# Mutating a minibinder against a Sulfobacillus DUF6036 protein

The target is a DUF6036 domain-containing protein from Sulfobacillus.

Target sequence: MFLTTPDGIYQVLKTFDDHPLWPPDAKAVMIVVGEAALAFYHATTIDETDDLDGILWASSIAVEYVLRMAESTGISFRAGHVMWLPWDWNERIQWSGWDFQHLQVGWLYPYDWVISKLGRGLDHDAAHIMRMAPSLDPEMMYHRVRQALPDYIGDDRRVRGNWRDLVDAMGWPSSWREI

Starting binder sequence: DLPAQFAKNRKALIKVIKKMKLSDEQKEKLLEDGAEIIMRNPPKATSPKTALSIVFNEKPEYSEEGLALVEELN

The predicted pose of the binder on its target:
């Protein structure tokens, strides 16, 4: 199972949607927030992975049943790694439009995704941000990160440092380094 | 809509955490754990007060201060 392309992710999620244990009328919403989201932004992922990080919500069955079904298909969900998002992130969700029986699948807006990764700031995240950043409008990214800073929880020196590193790595104006 | 409900509850959790007497590291962990708890309890977490009460009942080390602040939400 490879999560490096939109088609690969579609096939994994289609297998999950076809799982025999779904109650007939059950629905779930999945918002991809992790590395797999890069596949939808037309960025090349750096490794093959079967991790699928997301926010998962089930309207008719307990989330625990959905997570067990995911294990049997080789999908792993982790909801708790989204440390920094703009408060209105849900208004910009990019919906797949896939015609599944049980799942409605979307992913974060690219600029919100970058913000979520800056909040973590791990070395692996930096590599993924660098794969994504060239396709972004620099001024929009700058504007959105500044607007999102009040929504950060924790030590904002870390996210400010991660932002400075991104500005330097991309060669963006040095005057943007301080947010 | 489920993403909007989660976003609303997460925003409320952030507001409560910011008022708590916690270190930055504790605040970050509480947000991480609390967001996970909110996601795993969708039928019970339809409003901010309900969602946050679930969080703090599952986090006893923070529950006295957290629940008091939840009662102040409007």
């Amino acid at each position: 199972m490879f999560l490096t392309t939109p088609d690969g992710i579609y096939q994994v999620l289609k297998t999950f949607d076809d799982h025999p244990l779904w109650p007939p009328d059950a629905k779930a919403v999945m918002i991809v927030v992790g590395e797999a989201a890069l596949a939808f932004y037309h960025a090349t992922t750096i490794d093959e992975t079967d991790d699928l990080d997301g926010i998962l919500w089930a309207s008719s069955i307990a989330v625990e049943y959905v997570l067990r079904m995911a294990e049997s298909t080789g999908i792993s969900f982790r909801a708790g790694h989204v440390m920094w998002l703009p408060w209105d992130w849900n208004e910009r969700i990019q919906w797949s439009g896939w015609d599944f029986q049980h799942l409605q699948v979307g992913w974060l807006y690219p600029y919100d995704w970058v913000i979520s990764k800056l909040g973590r700031g791990l070395d692996h995240d930096a590599a993924h941000i660098m794969r994504m950043a060239p396709s972004l409008d620099p001024e929009m990214m700058y504007h959105r990160v500044r607007q999102a800073l009040p929504d950060y929880i924790g030590d904002d020196r870390r996210v400010r440092g991660n932002w400075r590193d991104l500005v330097d790595a991309m060669g963006w104006p040095s005057s943007w380094r301080e947010i | 809509d489920l993403p909007a409900q989660f976003a609303k509850n997460r925003k409320a959790l952030i507001k409560v955490i910011k008022k708590m007497k916690l270190s930055d590291e504790q605040k970050e962990k509480l947000l991480e754990d609390g967001a996970e708890i909110i996601m795993r309890n969708p039928p019970k977490a339809t409003s901010p007060k309900t969602a946050l009460s679930i969080v703090f009942n599952e986090k006893p080390e923070y529950s006295e201060e957290g629940l008091a602040l939840v009662e102040e939400l409007n």

All structures and binding outcomes here are computed predictions, untested by experiment.

## Round 1: A4→G and E32→H

Problem: Binder A4 grazes target N90, and binder E32 packs against target M83. What do glycine and histidine do here?

Solution: The pair comes out behind the reference, the best design so far, in the prediction. G4 still grazes N90, while H32 trades M83 for target H81. That trade may cost something, or glycine may loosen the first helix.

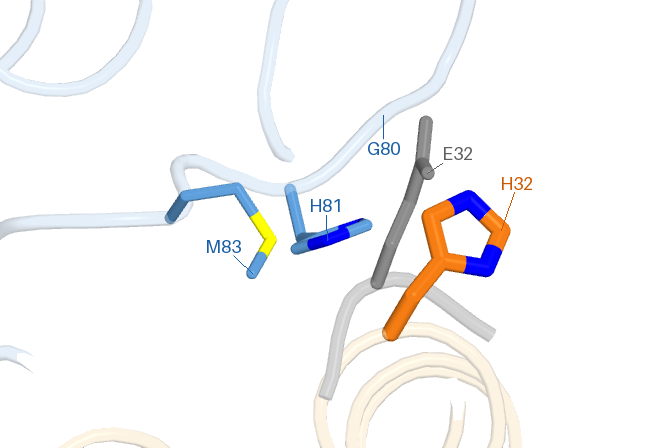
E32→H beside target G80, H81 and M83, with the old side chain gray, the new one orange and target residues blue. Only one of the repeated predictions is pictured each time, with dashes for its possible hydrogen bonds; the description keeps to bonds found in a majority of the models.

## Round 2: K11→W and E32→H

Problem: Binder K11 lies against target W87. What if it becomes tryptophan while E32, on target M83, again becomes histidine?

Solution: Again the prediction puts the variant behind. W11 adds target D151, and H32 keeps M83 while hydrogen bonding to target H81 through its backbone. These added contacts do not explain the loss.

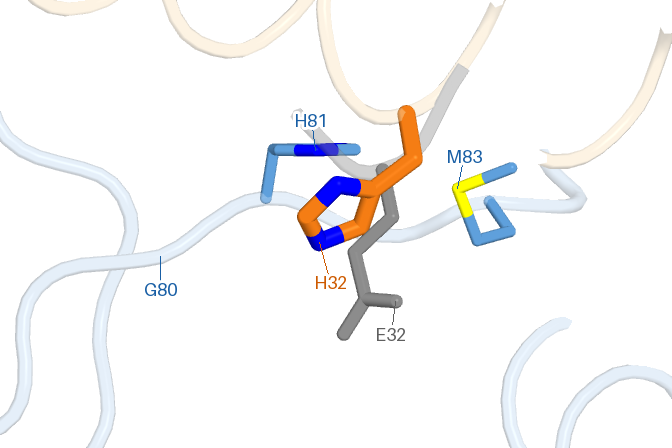
E32→H with target G80, H81 and M83.

## Round 3: L31→D and E36→Q

Problem: Binder L31 packs against target M83 and I153, and E36 hydrogen bonds to the backbone of target A79 and G80. Can aspartate and glutamine stand in?

Solution: The variant falls far behind, with no reliable binding mode predicted. A charge between two hydrophobic side chains is a plausible cause, though E36→Q may contribute.

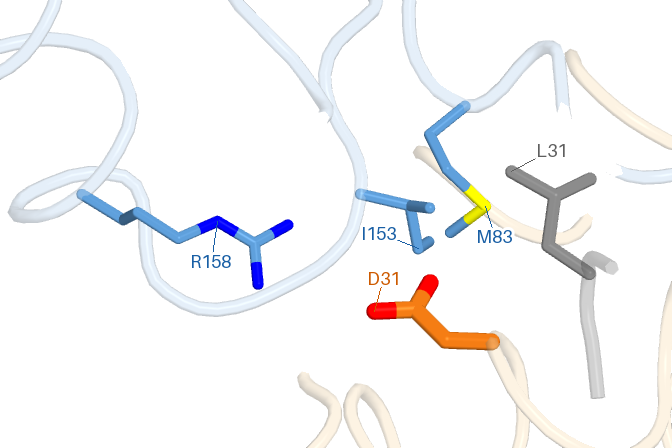
L31→D laid onto the reference pose, near target M83, I153 and R158.

## Round 4: R10→L and E32→S

Problem: Binder R10 hydrogen bonds to the backbone of target V82 and M83, and E32 rests on M83. How do shorter, uncharged residues fare?

Solution: They come out behind in the prediction. L10 only brushes target V82 and W89, and S32 hardly reaches M83. Leucine's side chain cannot donate hydrogen bonds, which probably matters.

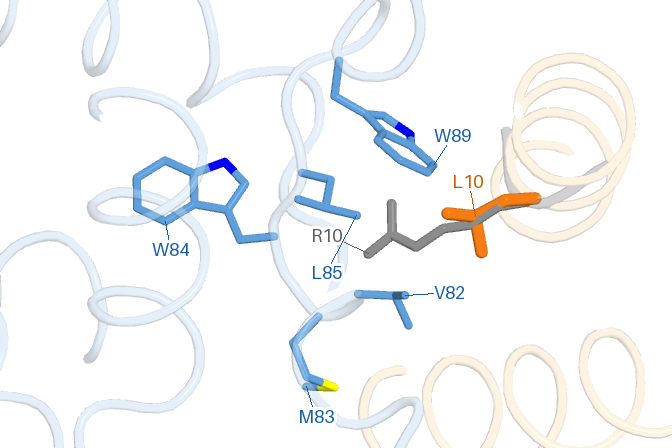
R10→L with target V82, M83, L85 and W89.

## Round 5: A7→I and E36→M

Problem: Binder A7 sits against target W89 and N90, while E36 bonds to the target backbone at A79 and G80. What follows from isoleucine and methionine?

Solution: The prediction leaves this pair far behind and finds no convincing placement. Isoleucine may crowd a small space, and methionine cannot reproduce glutamate's hydrogen bonds.

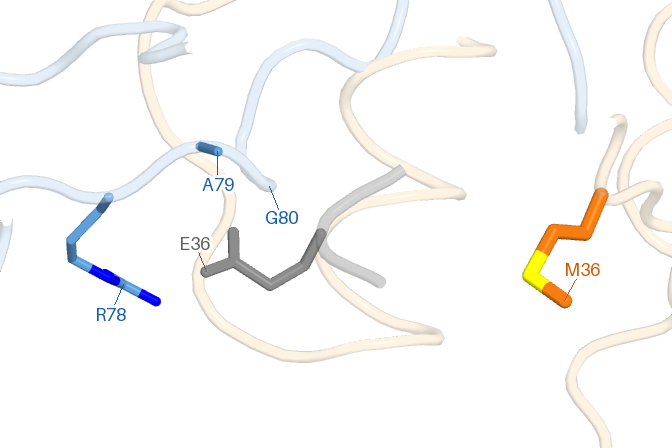
E36→M laid onto the reference pose, near target R78, A79 and G80.

## Round 6: P3→V and D24→P

Problem: Binder P3 nestles against target V29, I93 and W95, and D24 touches target G154 and the like-charged D155. What do valine and proline change?

Solution: The variant comes out about level in the prediction, so the reference stays. V3 adds target W89 and N90. P24 removes a negative charge, but binder E25 now approaches D155, perhaps renewing the repulsion.

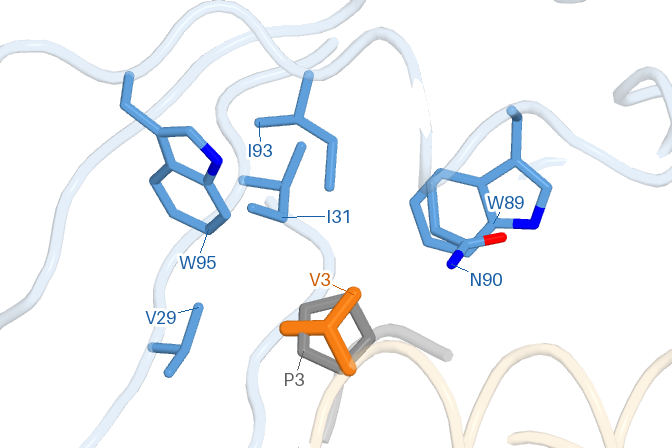
P3→V among target V29, W89, N90, I93 and W95.

## Round 7: M39→I and R40→Y

Problem: Binder M39 packs against target I55 and A79, and R40 forms a salt bridge with target E64. Do isoleucine and tyrosine suit these sites?

Solution: This design lands far behind, without a dependable predicted complex. Tyrosine cannot make the salt bridge, and branched isoleucine may fit poorly where a flexible chain sat.

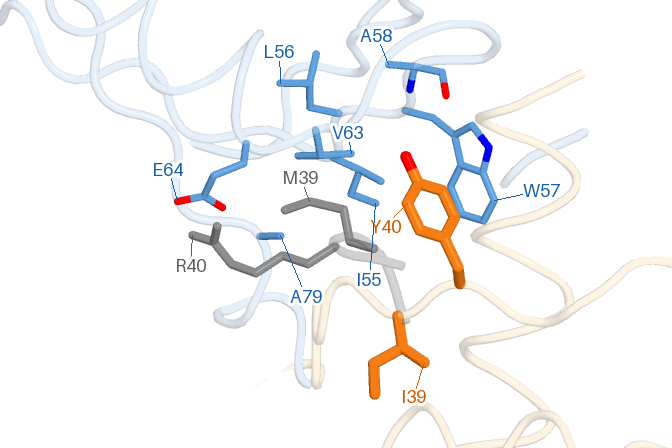
M39→I and R40→Y laid onto the reference pose, near target I55, E64 and A79.

## Round 8: D24→Y and E32→Q

Problem: Binder D24 adjoins target G154 and D155, and E32 meets target M83. What happens when both acids become neutral?

Solution: In the prediction, the pair trails behind. Y24 touches the same residues, Q32 only skims target H81 and M83, and binder E28 loses its hydrogen bond to the D155 backbone. These losses may outweigh any relief from repulsion.

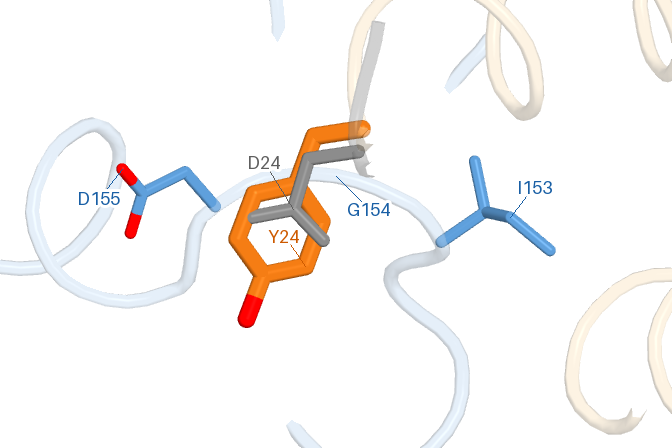
D24→Y beside target I153, G154 and D155.

## Round 9: D24→N and M39→Q

Problem: Binder D24 sits near the negative target D155, and M39 rests on target I55 and A79. How do two amides compare?

Solution: They come out ahead in the prediction, and both enter the new reference. N24 keeps target G154 without the charge clash. Q39 hydrogen bonds to the backbone of target L56 and packs against L56 and W57. Either change could supply the gain.

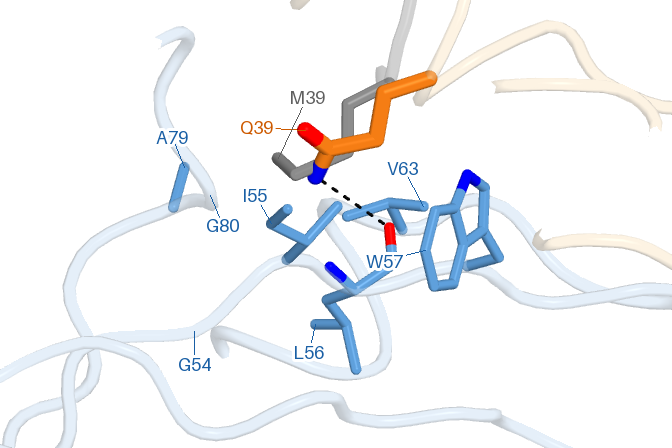
M39→Q with target I55, L56, W57 and A79.

## Round 10: I17→L and R40→K

Problem: Binder I17 touches target I153, and R40 pairs with target E64. Are leucine and lysine interchangeable with them?

Solution: The prediction places the variant behind. Both contacts survive, but binder I14, K18 and E28 stop packing against I153. Even similar side chains may disturb the fit of their neighbours.

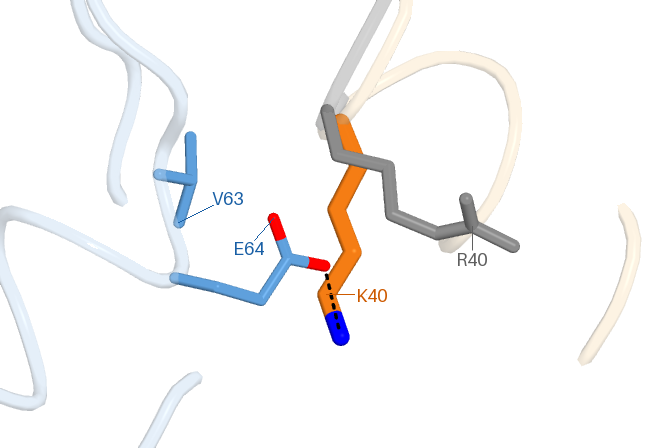
R40→K near target V63 and E64.

## Round 11: E28→L and R40→E

Problem: Binder E28 packs against target I153 and G154 and pairs with target R158, while R40 pairs with target E64. What do leucine and glutamate bring?

Solution: They finish behind in the prediction. L28 touches target M83 instead, and E40 has no lasting contact. Losing both salt bridges is the likely reason.

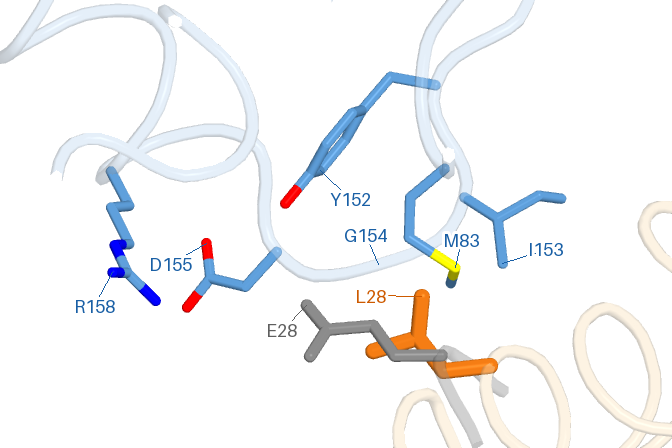
E28→L with target M83, I153, G154 and R158.

## Round 12: P3→E and A4→R

Problem: Binder P3 contacts target V29, W57, I93 and W95, and A4 grazes target N90. How does a charged pair perform?

Solution: It comes out far behind in the prediction. E3 retains only I93 and W95, while R4 still just grazes N90. A carboxylate probably suits this hydrophobic patch poorly.

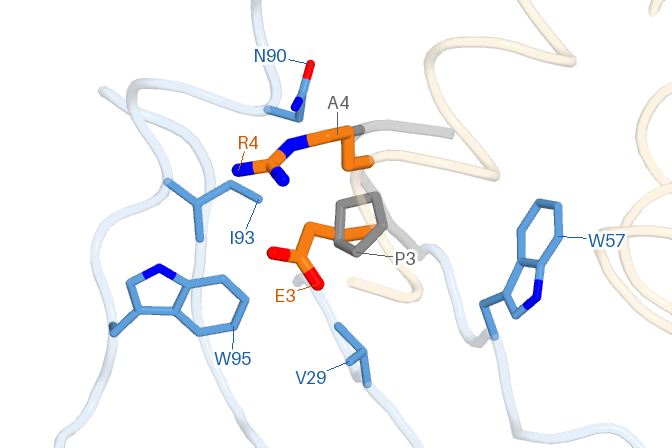
P3→E and A4→R near target V29, W57, N90, I93 and W95.

## Round 13: L2→M and P3→A

Problem: Binder L2 leans on target W57, beside P3 in its hydrophobic patch. What if they become methionine and alanine?

Solution: The predicted result is far behind the reference. M2 spreads over target K27 to V29 and W57 to S59, but A3 keeps only target W95. Alanine may be too small to fill the patch.

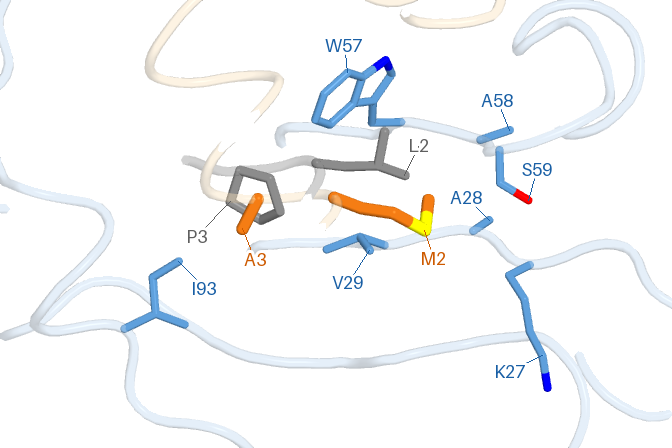
L2→M and P3→A with target V29, W57, S59 and I93.

## Round 14: P3→L and R10→V

Problem: Binder P3 covers target V29, W57, I93 and W95, and R10 bonds to the target M83 backbone. Do leucine and valine fit?

Solution: The prediction puts them far behind. L3 leaves V29 and W57 for target I31, W89 and N90. V10 touches target V82 without a hydrogen bond, and binder K18 loses its bond to target P150. The first helix may have shifted.

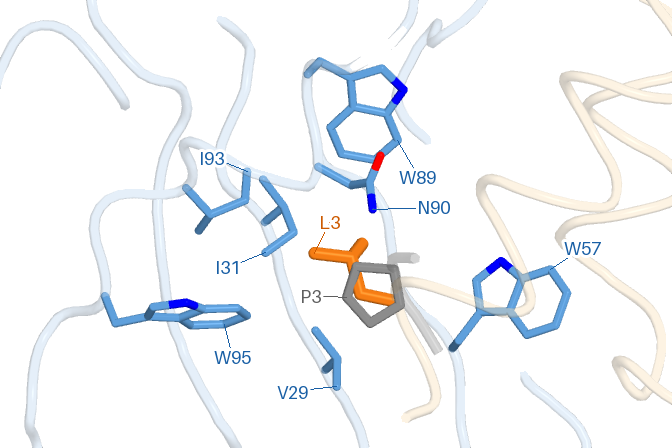
P3→L among target V29, I31, W57, W89, I93 and W95.

## Round 15: N24→D and S47→T

Problem: Binder N24 touches target G154, while loop residue S47 has no regular target contact. What comes of aspartate and threonine?

Solution: The variant drops far behind in the prediction. D24 again lies near the like-charged target D155, and T47 stays clear of the target. Repulsion is the likelier cause, though threonine could affect the binder's own loop.

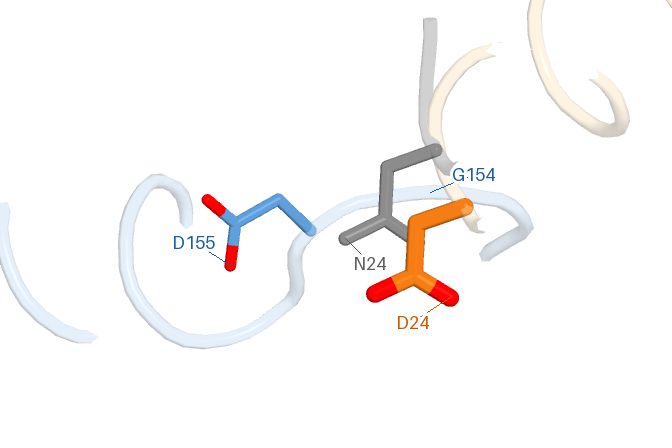
N24→D beside target G154 and D155.

## Round 16: I14→M and E32→V

Problem: Binder I14 packs against target I153, and E32 now only brushes target V82. How do methionine and valine do?

Solution: They end up far behind, with no trustworthy predicted pose. Methionine may fit I153 less snugly, and valine is a poor helix former, but the cause remains uncertain.

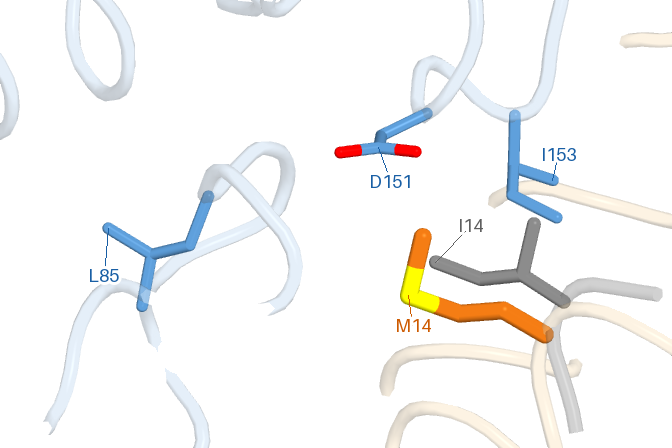
I14→M near target L85, D151 and I153.

## Round 17: L2→F and P43→E

Problem: Binder L2 rests on target W57, and loop residue P43 skims target S59. What do phenylalanine and glutamate offer?

Solution: The pair moves ahead in the prediction and becomes the reference. F2 covers target V29, W57, A58 and S59, while E43 just reaches target S60. The ring's broader packing, with P3 still in place, plausibly helps, although the mutations are not tested separately.

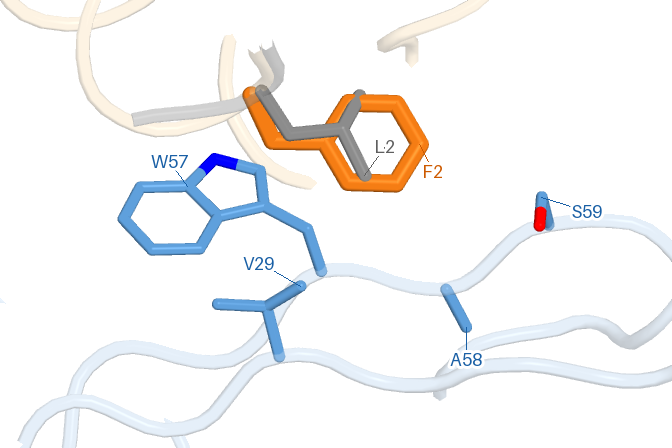
L2→F against target V29, W57, A58 and S59.

## Round 18: K11→H and A35→L

Problem: Binder K11 contacts target W87, and A35 contacts target H81. What is the effect of histidine and leucine?

Solution: This variant comes out ahead in the prediction, and both mutations are kept. Each retains its partner, while binder R10 gains target L85, I14 gains target D151, and K18 bonds to the target Y152 backbone. The interface may settle more closely.

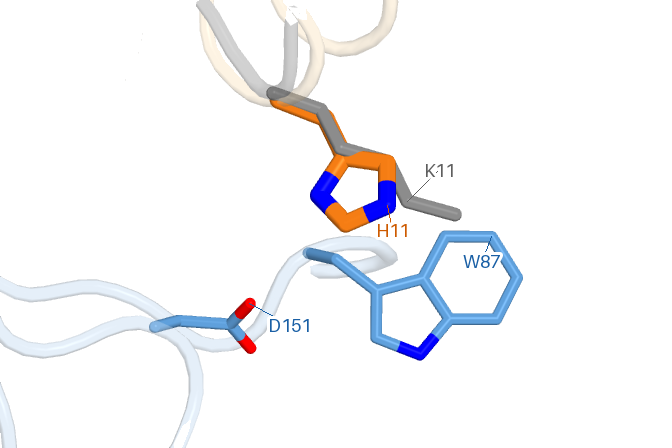
K11→H with target W87 and D151.

## What the predictions favor

The best design carries L2→F, K11→H, D24→N, A35→L, M39→Q and P43→E. It comes out far ahead of the start, with a confidently predicted interface.

Final binder sequence: DFPAQFAKNRHALIKVIKKMKLSNEQKEKLLEDGLEIIQRNPEKATSPKTALSIVFNEKPEYSEEGLALVEELN

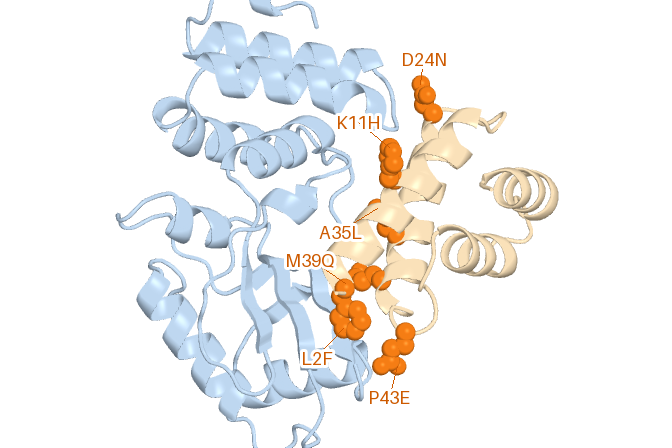
The final complex, with the target pale blue, the binder pale orange and side chains that differ from the start as orange spheres.

Because mutations come in pairs, preferences at single positions are inferences. On the binder's first helix, the predictions favor an aromatic ring at 2 against target W57, a compact hydrophobic residue such as proline at 3, and a small residue at 7. F6 packs against target W57 and W89, and H11 against W87. R10 and K18 supply hydrogen bonds to the target backbone.

Target I153 suits a hydrophobic surround of binder I14, I17 and L31. On the second helix, the predictions favor asparagine at 24, leucine at 35 against target H81, and glutamine at 39 to bond with the target L56 backbone. Binder E28 and R40 complement the charges of target R158 and E64.

The predictions argue against an acid at binder position 24 near target D155, charges at 3 or 31, and hydrophobic replacements for R10. Every variant that replaces E32 or E36 also falls behind, so both glutamates look worth keeping.